Interviewer: How does an antibody grip a site that mixes exposed strand backbone, greasy side chains and charged groups? That is the problem posed by this DUF4177 domain-containing protein from Hoylesella.

The target is: MQQKVITIAKRFQAVDQYYLNLDSITKDINDKGWIIKQIISTSFEHQPFGQEARYPVLAVTLLIEHP

The starting Fv is: VH: EVQLVESGGGVVQPGGSLRLSCVASGFDFIFTDMNWVRQAPGKGLEWVAFVRLDGKTKYYAESVRGRFTISRDDSKNTVFLQMDSLRPEDTAIYYCAKLPPVGGYFLVETEDDHWGQGTLVTVSS VL: QSALTQPASVSGSPGQSITISCTGTTSNIGGGNYVSWYQQHPGKAPKAIIFDNRLRPSGISNRFSGSKFGNTASLTISGLQAEDEADYYCAAHLGSSRLLFGGGTKVTVL

Predicted complex (target, then binder):
Amino acid sequence: MQQKVITIAKRFQAVDQYYLNLDSITKDINDKGWIIKQIISTSFEHQPFGQEARYPVLAVTLLIEHP
Amino acid sequence: EVQLVESGGGVVQPGGSLRLSCVASGFDFIFTDMNWVRQAPGKGLEWVAFVRLDGKTKYYAESVRGRFTISRDDSKNTVFLQMDSLRPEDTAIYYCAKLPPVGGYFLVETEDDHWGQGTLVTVSS
Amino acid sequence: QSALTQPASVSGSPGQSITISCTGTTSNIGGGNYVSWYQQHPGKAPKAIIFDNRLRPSGISNRFSGSKFGNTASLTISGLQAEDEADYYCAAHLGSSRLLFGGGTKVTVL
């Protein structure tokens, strides 16, 4: 039995709805034989820089386990 | 420390085959998409192939479609490029690369790009 | 011709700012496709210096800046230094997975 802590993030574009859907990430993790045991934290980062402001980043930190 | 080490390059005649390997270490390879990028002597970069972390979603440059096959073995942290029907214009240094993410989801600890040192493929008669 | 169009060479004196253009079409650089820029010193593997049009990877100097307008992406190097002498490639991300490189630009520091 192995455990890992991983952080998955998404950068949004101007036209994106700021919505985090973990279904595809969960499938990828499960297809590798891992399960999500816990969502440890979520974070949101907004980094505006004048006329070329960065788009926000939403991140989730997961405890994953391989039986 | 992240490393990507290519091997399998060499000299081959037109019409021949080679199989390139790239062994990865120092990051979570199983959750990372991988690419091959080549550079002919004295020329620019050309993207060659992509394999998604699922090992099933694959894309190829038109110049190699039907002749090259990318694959990965997650148990060995290795990505492969099978090159068949080789032509003189395939002569290049072939880089294995993890590129910066674009759209979608990404692992934060592997956001930076990483490249191997390259392996030389020479196709000549 | 599948490559994005870059000038073959650009030169500048130490301390100057230079700009490298990367021109494509609405099917690659135009619209919502992201552009990245790679620096390559002789005999070395490339290294990303800009991704997602304007973001800098960890460790890349803020002297490098990227922008995109219409079908043209631009890389600007301010405060030009000798170590900036290298080849520079733009790349357009076609969807999430495929990549189209420009032909490359040799930067010479006079």
């Amino acid at each position: 039995m192995q455990q890992k802590v991983i952080t998955i993030a998404k950068r949004f574009q101007a036209v994106d709805q700021y919505y985090l859907n973990l279904d595809s990430i969960t499938k990828d993790i499960n297809d590798k034989g891992w399960i999500i045991k816990q969502i440890i934290s979520t974070s949101f980062e907004h980094q505006p820089f004048g006329q070329e402001a960065r788009y926000p980043v939403l991140a989730v930190t997961l405890l994953i386990e391989h039986p | 420390e992240v490393q990507l080490v290519e091997s399998g390059g060499g000299v081959v005649q037109p019409g021949g085959s080679l199989r390139l390997s790239c062994v990865a270490s120092g990051f979570d390879f199983i959750f990372t998409d991988m690419n091959w990028v080549r550079q002919a002597p004295g020329k620019g970069l050309e993207w060659v192939a992509f394999v998604r972390l699922d090992g099933k979603t694959k894309y190829y440059a038109e110049s190699v479609r039907g002749r090259f096959t990318i694959s990965r073995d997650d148990s060995k942290n290795t990505v492969f490029l099978q090159m068949d029907s080789l032509r003189p214009e395939d002569t290049a240094i072939y880089y294995c690369a993890k590129l910066p993410p674009v759209g979608g989801y990404f692992l934060v600890e592997t956001e930076d790009d990483h490249w191997g040192q390259g392996t030389l493929v020479t196709v000549s008669s | 011709q599948s490559a994005l169009t870059q000038p073959a060479s650009v030169s500048g004196s130490p301390g100057q700012s230079i700009t490298i253009s990367c021109t494509g079409t609405t099917s690659n650089i135009g619209g919502g496709n992201y552009v990245s820029w790679y620096q390559q010193h002789p005999g070395k593997a490339p290294k990303a210096i800009i991704f997602d049009n304007r973001l800098r990877p960890s460790g890349i100097s803020n002297r490098f800046s990227g922008s995109k307008f219409g079908n043209t992406a631009s890389l600007t190097i301010s405060g030009l230094q000798a170590e900036d002498e290298a080849d520079y490639y733009c790349a357009a991300h076609l969807g999430s997975s495929r990549l189209l490189f420009g032909g490359g630009t040799k930067v010479t520091v006079l």

Designer: It needs several kinds of chemistry. Initially, CDR-H3 pairs its backbone with target Thr7 and Ala9, other VH residues form salt bridges and nonpolar contacts, and VL meets target Arg11 and Gln13. All structures and outcomes here are computed, not measured. Numbering is sequential along each chain, following no antibody scheme.

Interviewer: What happens with VH aspartate 28 to phenylalanine and VH aspartate 54 to tyrosine?

Designer: Predicted affinity falls sharply. VH Asp28 forms a salt bridge with target Lys4, while VH Asp54 grazes target Lys32. The mutant cannot be placed reliably, so its contacts are unknown. Losing the bridge may matter, but neither mutation is isolated.

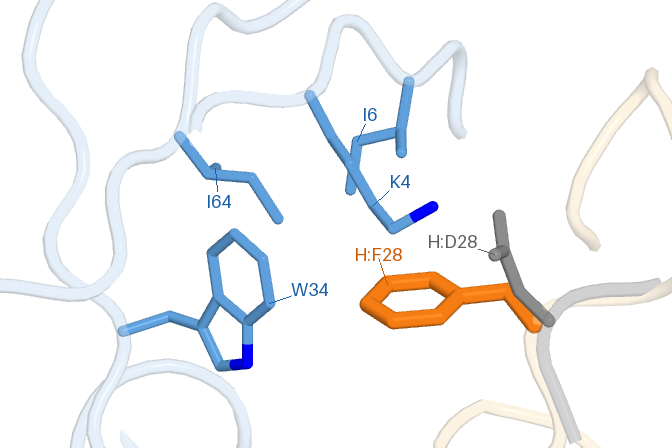
VH aspartate 28 to phenylalanine, with the old side chain gray, the new one orange, and target Lys4, Ile6, Trp34 and Ile64 blue. Throughout, dashed lines are the polar contacts of just the one model drawn; the text follows the consensus of the predictions, so the two can differ.

Interviewer: Back on the starting design, what about VH leucine 107 to isoleucine with VL phenylalanine 51 to valine?

Designer: The pair is predicted to be neutral and is dropped. VH Ile107 keeps leucine's contact with target Ile8 but loses Ile6, and VL Val51 gives up a faint touch on target Arg11.

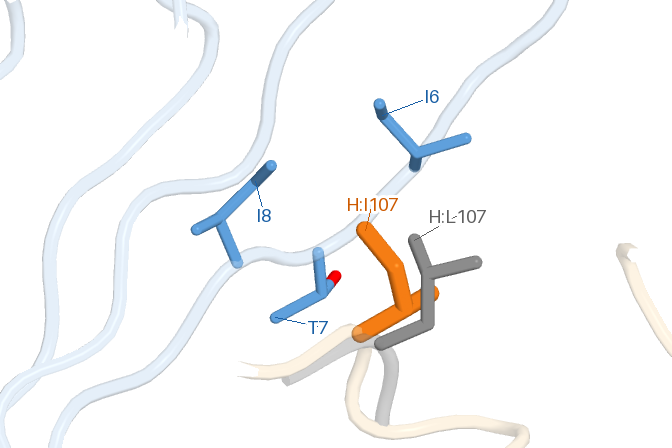
VH leucine 107 to isoleucine, beside target Ile6, Thr7 and Ile8.

Interviewer: And VH leucine 53 to arginine with VL phenylalanine 51 to tryptophan?

Designer: Predicted affinity holds level, so neither stays. Like leucine, VH Arg53 rests against target Asp28 and makes a backbone hydrogen bond to target Lys32, which may explain the tolerance. VL Trp51 packs against target Arg11 without evident reward.

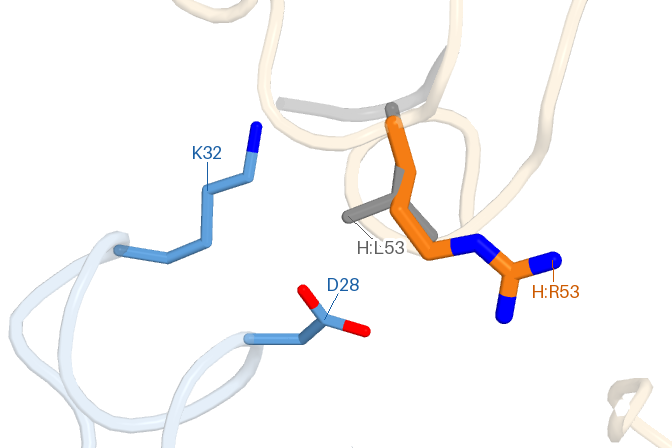
VH leucine 53 to arginine, beside target Asp28 and Lys32.

Interviewer: How does VH phenylalanine 106 to tyrosine fare with VL tyrosine 34 to tryptophan?

Designer: This design outperforms the start in silico and becomes the running best. VH Tyr106 retains the backbone bond to target Ala9 and adds a hydrogen bond to target Arg11. Where VL Tyr34 meets only target Gln13, the broader tryptophan also covers Phe12 and Tyr55. Nearby, VL Gly32 and Asn53 gain hydrogen bonds to target Gln13 and Tyr55, respectively. Either mutation could be responsible.

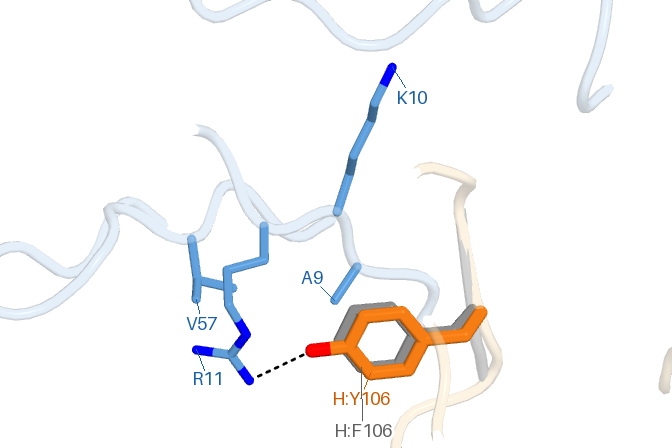
VH phenylalanine 106 to tyrosine, beside target Ala9, Lys10 and Arg11.

Interviewer: What follows from VH valine 102 to alanine and VL aspartate 52 to tyrosine?

Designer: The predicted effect is positive, and both carry forward. VL Tyr52 still lies against target Arg11, although aspartate's salt bridge disappears, as does the bond from VH Tyr106 to that arginine. An aromatic ring may suit the flat, charged guanidinium group. Neither side chain at VH 102 steadily contacts the target, but an indirect contribution remains possible.

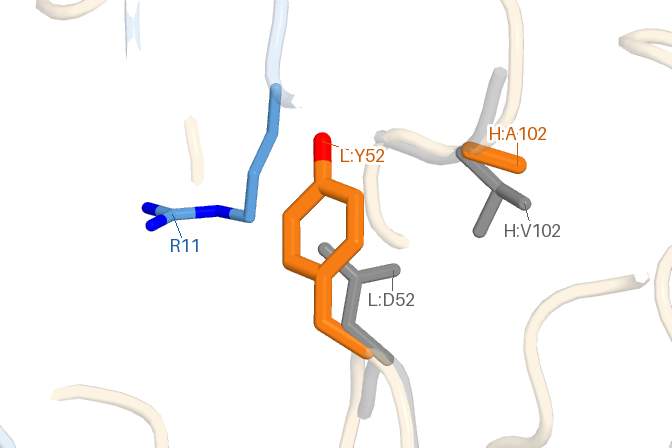
VL aspartate 52 to tyrosine and VH valine 102 to alanine, with target Arg11.

Interviewer: What about VH glutamate 109 to tyrosine with VL tyrosine 52 to asparagine?

Designer: The modelled interface deteriorates badly, so both are discarded. VH Glu109 only skims the target strand, whereas tyrosine reaches target Ala9 and hydrogen-bonds to Arg11. Meanwhile, VH Tyr106 loses its packing against target Ala9 and Lys10, and VH Leu107 loses target Ile6, suggesting crowding. VL Asn52 still meets target Arg11, though removing the ring may also cost something.

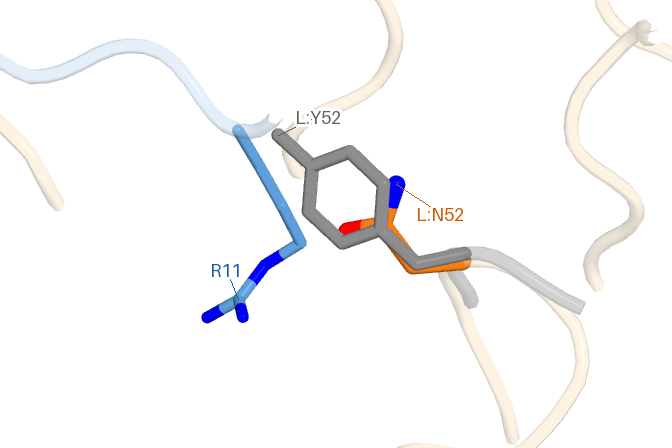
VL tyrosine 52 to asparagine, beside target Arg11.

Interviewer: And VL arginine 54 to glutamine with VL leucine 55 to valine?

Designer: They make little difference in silico and are left behind. VL Gln54 preserves the contact with target Tyr55, while the shorter VL Val55 retains only a trace of leucine's packing against target Arg11.

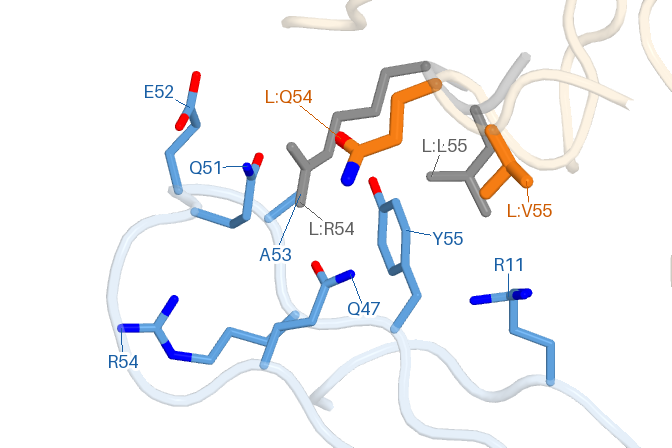
VL arginine 54 to glutamine and leucine 55 to valine, near target Arg11 and Tyr55.

Interviewer: What comes of VH isoleucine 30 to glutamate and VL arginine 56 to leucine?

Designer: The predicted effect is neutral, and the running best stands. VH Glu30 keeps isoleucine's contacts with target Lys32, adding a salt bridge to target Lys4 and a hydrogen bond to target Trp34. The cost of stripping water from a carboxylate may offset these gains. VL 56 has no stable target contact either way.

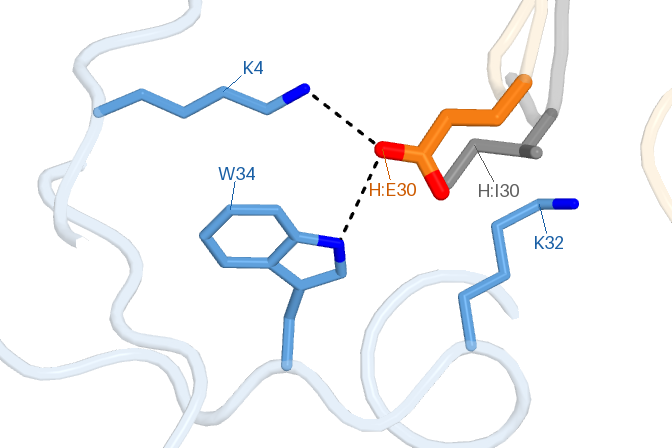
VH isoleucine 30 to glutamate, beside target Lys4, Lys32 and Trp34.

Interviewer: How about VH glutamate 109 to glycine alone?

Designer: Predicted affinity rises, and glycine joins the running best. Glutamate only brushes target Val5, Ile6 and Thr7, glycine makes no lasting contact, and VH Phe31 loses target Ile64, so contacts do not explain the gain. Perhaps the loop settles more easily with a flexible, uncharged residue.

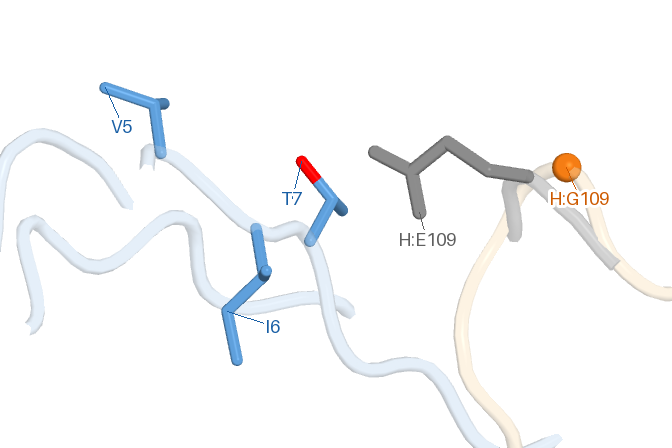
VH glutamate 109 to glycine, near target Val5, Ile6 and Thr7.

Interviewer: What does the round with VH glycine 103 to proline and VL asparagine 53 to tryptophan show?

Designer: It is predicted to be strongly deleterious, and neither mutation stays. VL Trp53 touches target Tyr55 but lacks asparagine's hydrogen bond, and VL Arg54 loses its hold on target Ala53 and Tyr55. VH Pro103 loses glycine's slight contact with target Lys10. Either tryptophan's bulk or proline's rigidity could be responsible.

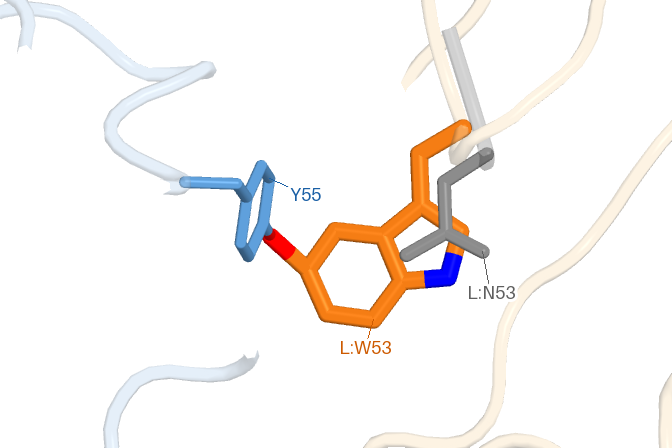
VL asparagine 53 to tryptophan, beside target Tyr55.

Interviewer: Suppose VH leucine 107 to isoleucine returns, with VL arginine 54 to histidine?

Designer: That roughly ties the running best in silico and is set aside. VH Ile107 trades packing against target Ile6 for glancing strand contacts, and VH Tyr106 loses target Lys10. VL His54 stays against target Tyr55 without arginine's bond to the target Ala53 backbone, suggesting that bond is dispensable.

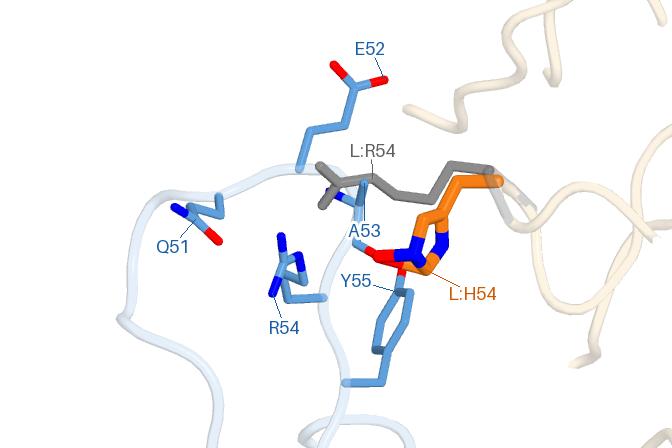
VL arginine 54 to histidine, near target Ala53 and Tyr55.

Interviewer: And the reversal, VH tyrosine 106 to phenylalanine?

Designer: Predicted affinity hardly moves, so tyrosine remains. Both residues pair with the backbone of target Ala9 and pack against Ala9 and Lys10. The hydroxyl seems unnecessary here. That points toward VL Trp34 for the earlier gain, although the surroundings have since changed.

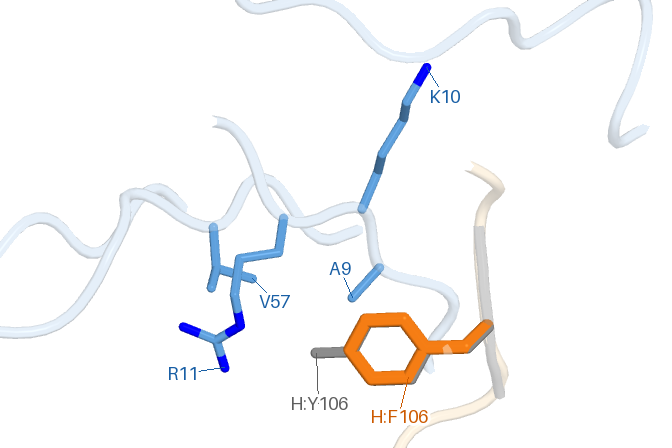
VH tyrosine 106 to phenylalanine, beside target Ala9, Lys10 and Arg11.

Interviewer: What about VL glycine 32 to tyrosine with VL asparagine 53 to valine?

Designer: The pair underperforms in silico and is dropped. VL Tyr32 packs against target Gln13, while the backbone hydrogen bond shifts to VL Asn33. VL Val53 loses asparagine's bond and packing with target Tyr55, and VL Trp34 loses target Phe12 and Tyr55. Disrupting this aromatic cluster plausibly explains the decline.

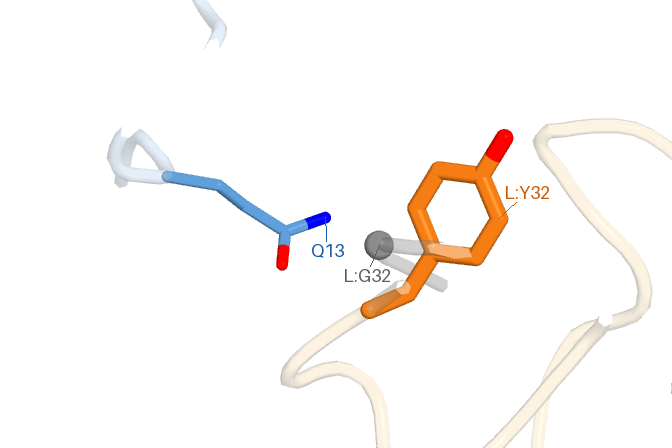
VL glycine 32 to tyrosine, beside target Gln13.

Interviewer: How do VH aspartate 54 to arginine and VH tyrosine 105 to methionine fare?

Designer: The predicted effect is strongly negative, so neither is kept. VH Arg54 removes a like-charge pairing with target Asp28 but scarcely reaches it. VH Met105 keeps target Ile8 and Ile25 and adds Lys10 and Leu20, yet loses tyrosine's hydrogen bond to target Asp28. VH Ile30 and Leu53 also lose their backbone bonds to target Lys32. The added packing apparently cannot compensate, though either mutation may be at fault.

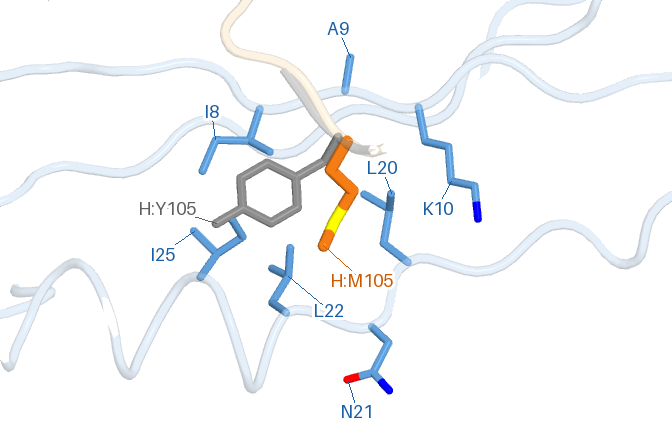
VH tyrosine 105 to methionine, near target Ile8, Lys10, Leu20 and Ile25.

Interviewer: And VL arginine 54 to lysine?

Designer: The mutation is predicted to be neutral, and arginine stays. Lysine, also long and positive, reproduces both the bond to the target Ala53 backbone and the packing against target Tyr55.

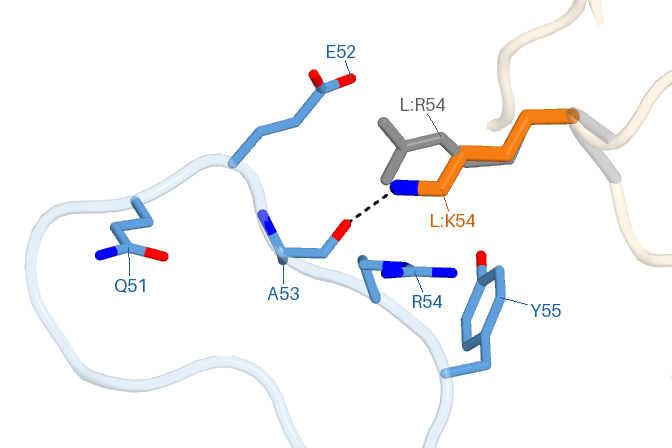
VL arginine 54 to lysine, near target Ala53 and Tyr55.

Interviewer: Which design comes out best overall?

Designer: The one carrying VH Ala102, Tyr106 and Gly109 with VL Trp34 and Tyr52. It far outperforms the start in silico, with a confidently modelled interface.

Its sequence is: VH: EVQLVESGGGVVQPGGSLRLSCVASGFDFIFTDMNWVRQAPGKGLEWVAFVRLDGKTKYYAESVRGRFTISRDDSKNTVFLQMDSLRPEDTAIYYCAKLPPAGGYYLVGTEDDHWGQGTLVTVSS VL: QSALTQPASVSGSPGQSITISCTGTTSNIGGGNWVSWYQQHPGKAPKAIIFYNRLRPSGISNRFSGSKFGNTASLTISGLQAEDEADYYCAAHLGSSRLLFGGGTKVTVL

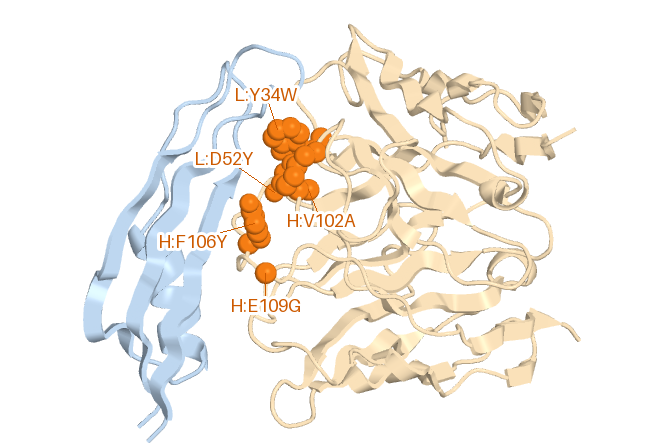
The whole final complex, with the target pale blue, the binder pale orange and side chains that differ from the start as orange spheres.

Interviewer: What does this target want from a binder?

Designer: The predictions favor backbone pairing from VH 106 and Val108 to target Ala9 and Thr7, with phenylalanine or tyrosine at VH 106 and glycine at VH 109. They favor retaining VH Tyr105 against target Ile8, Ile25 and Asp28, VH Asp28 opposite target Lys4, and the backbone bonds to target Lys32.

On VL, they favor Trp34 against target Phe12 and Tyr55, Tyr52 against target Arg11, and compact Gly32 and Asn53 bonding to target Gln13 and Tyr55. VL 54 accepts several polar side chains.

Most of these preferences rest on paired mutations. With that caution, the predictions argue against bulk at VH 109 or VL 53, proline at VH 103, and trading established hydrogen bonds for extra packing.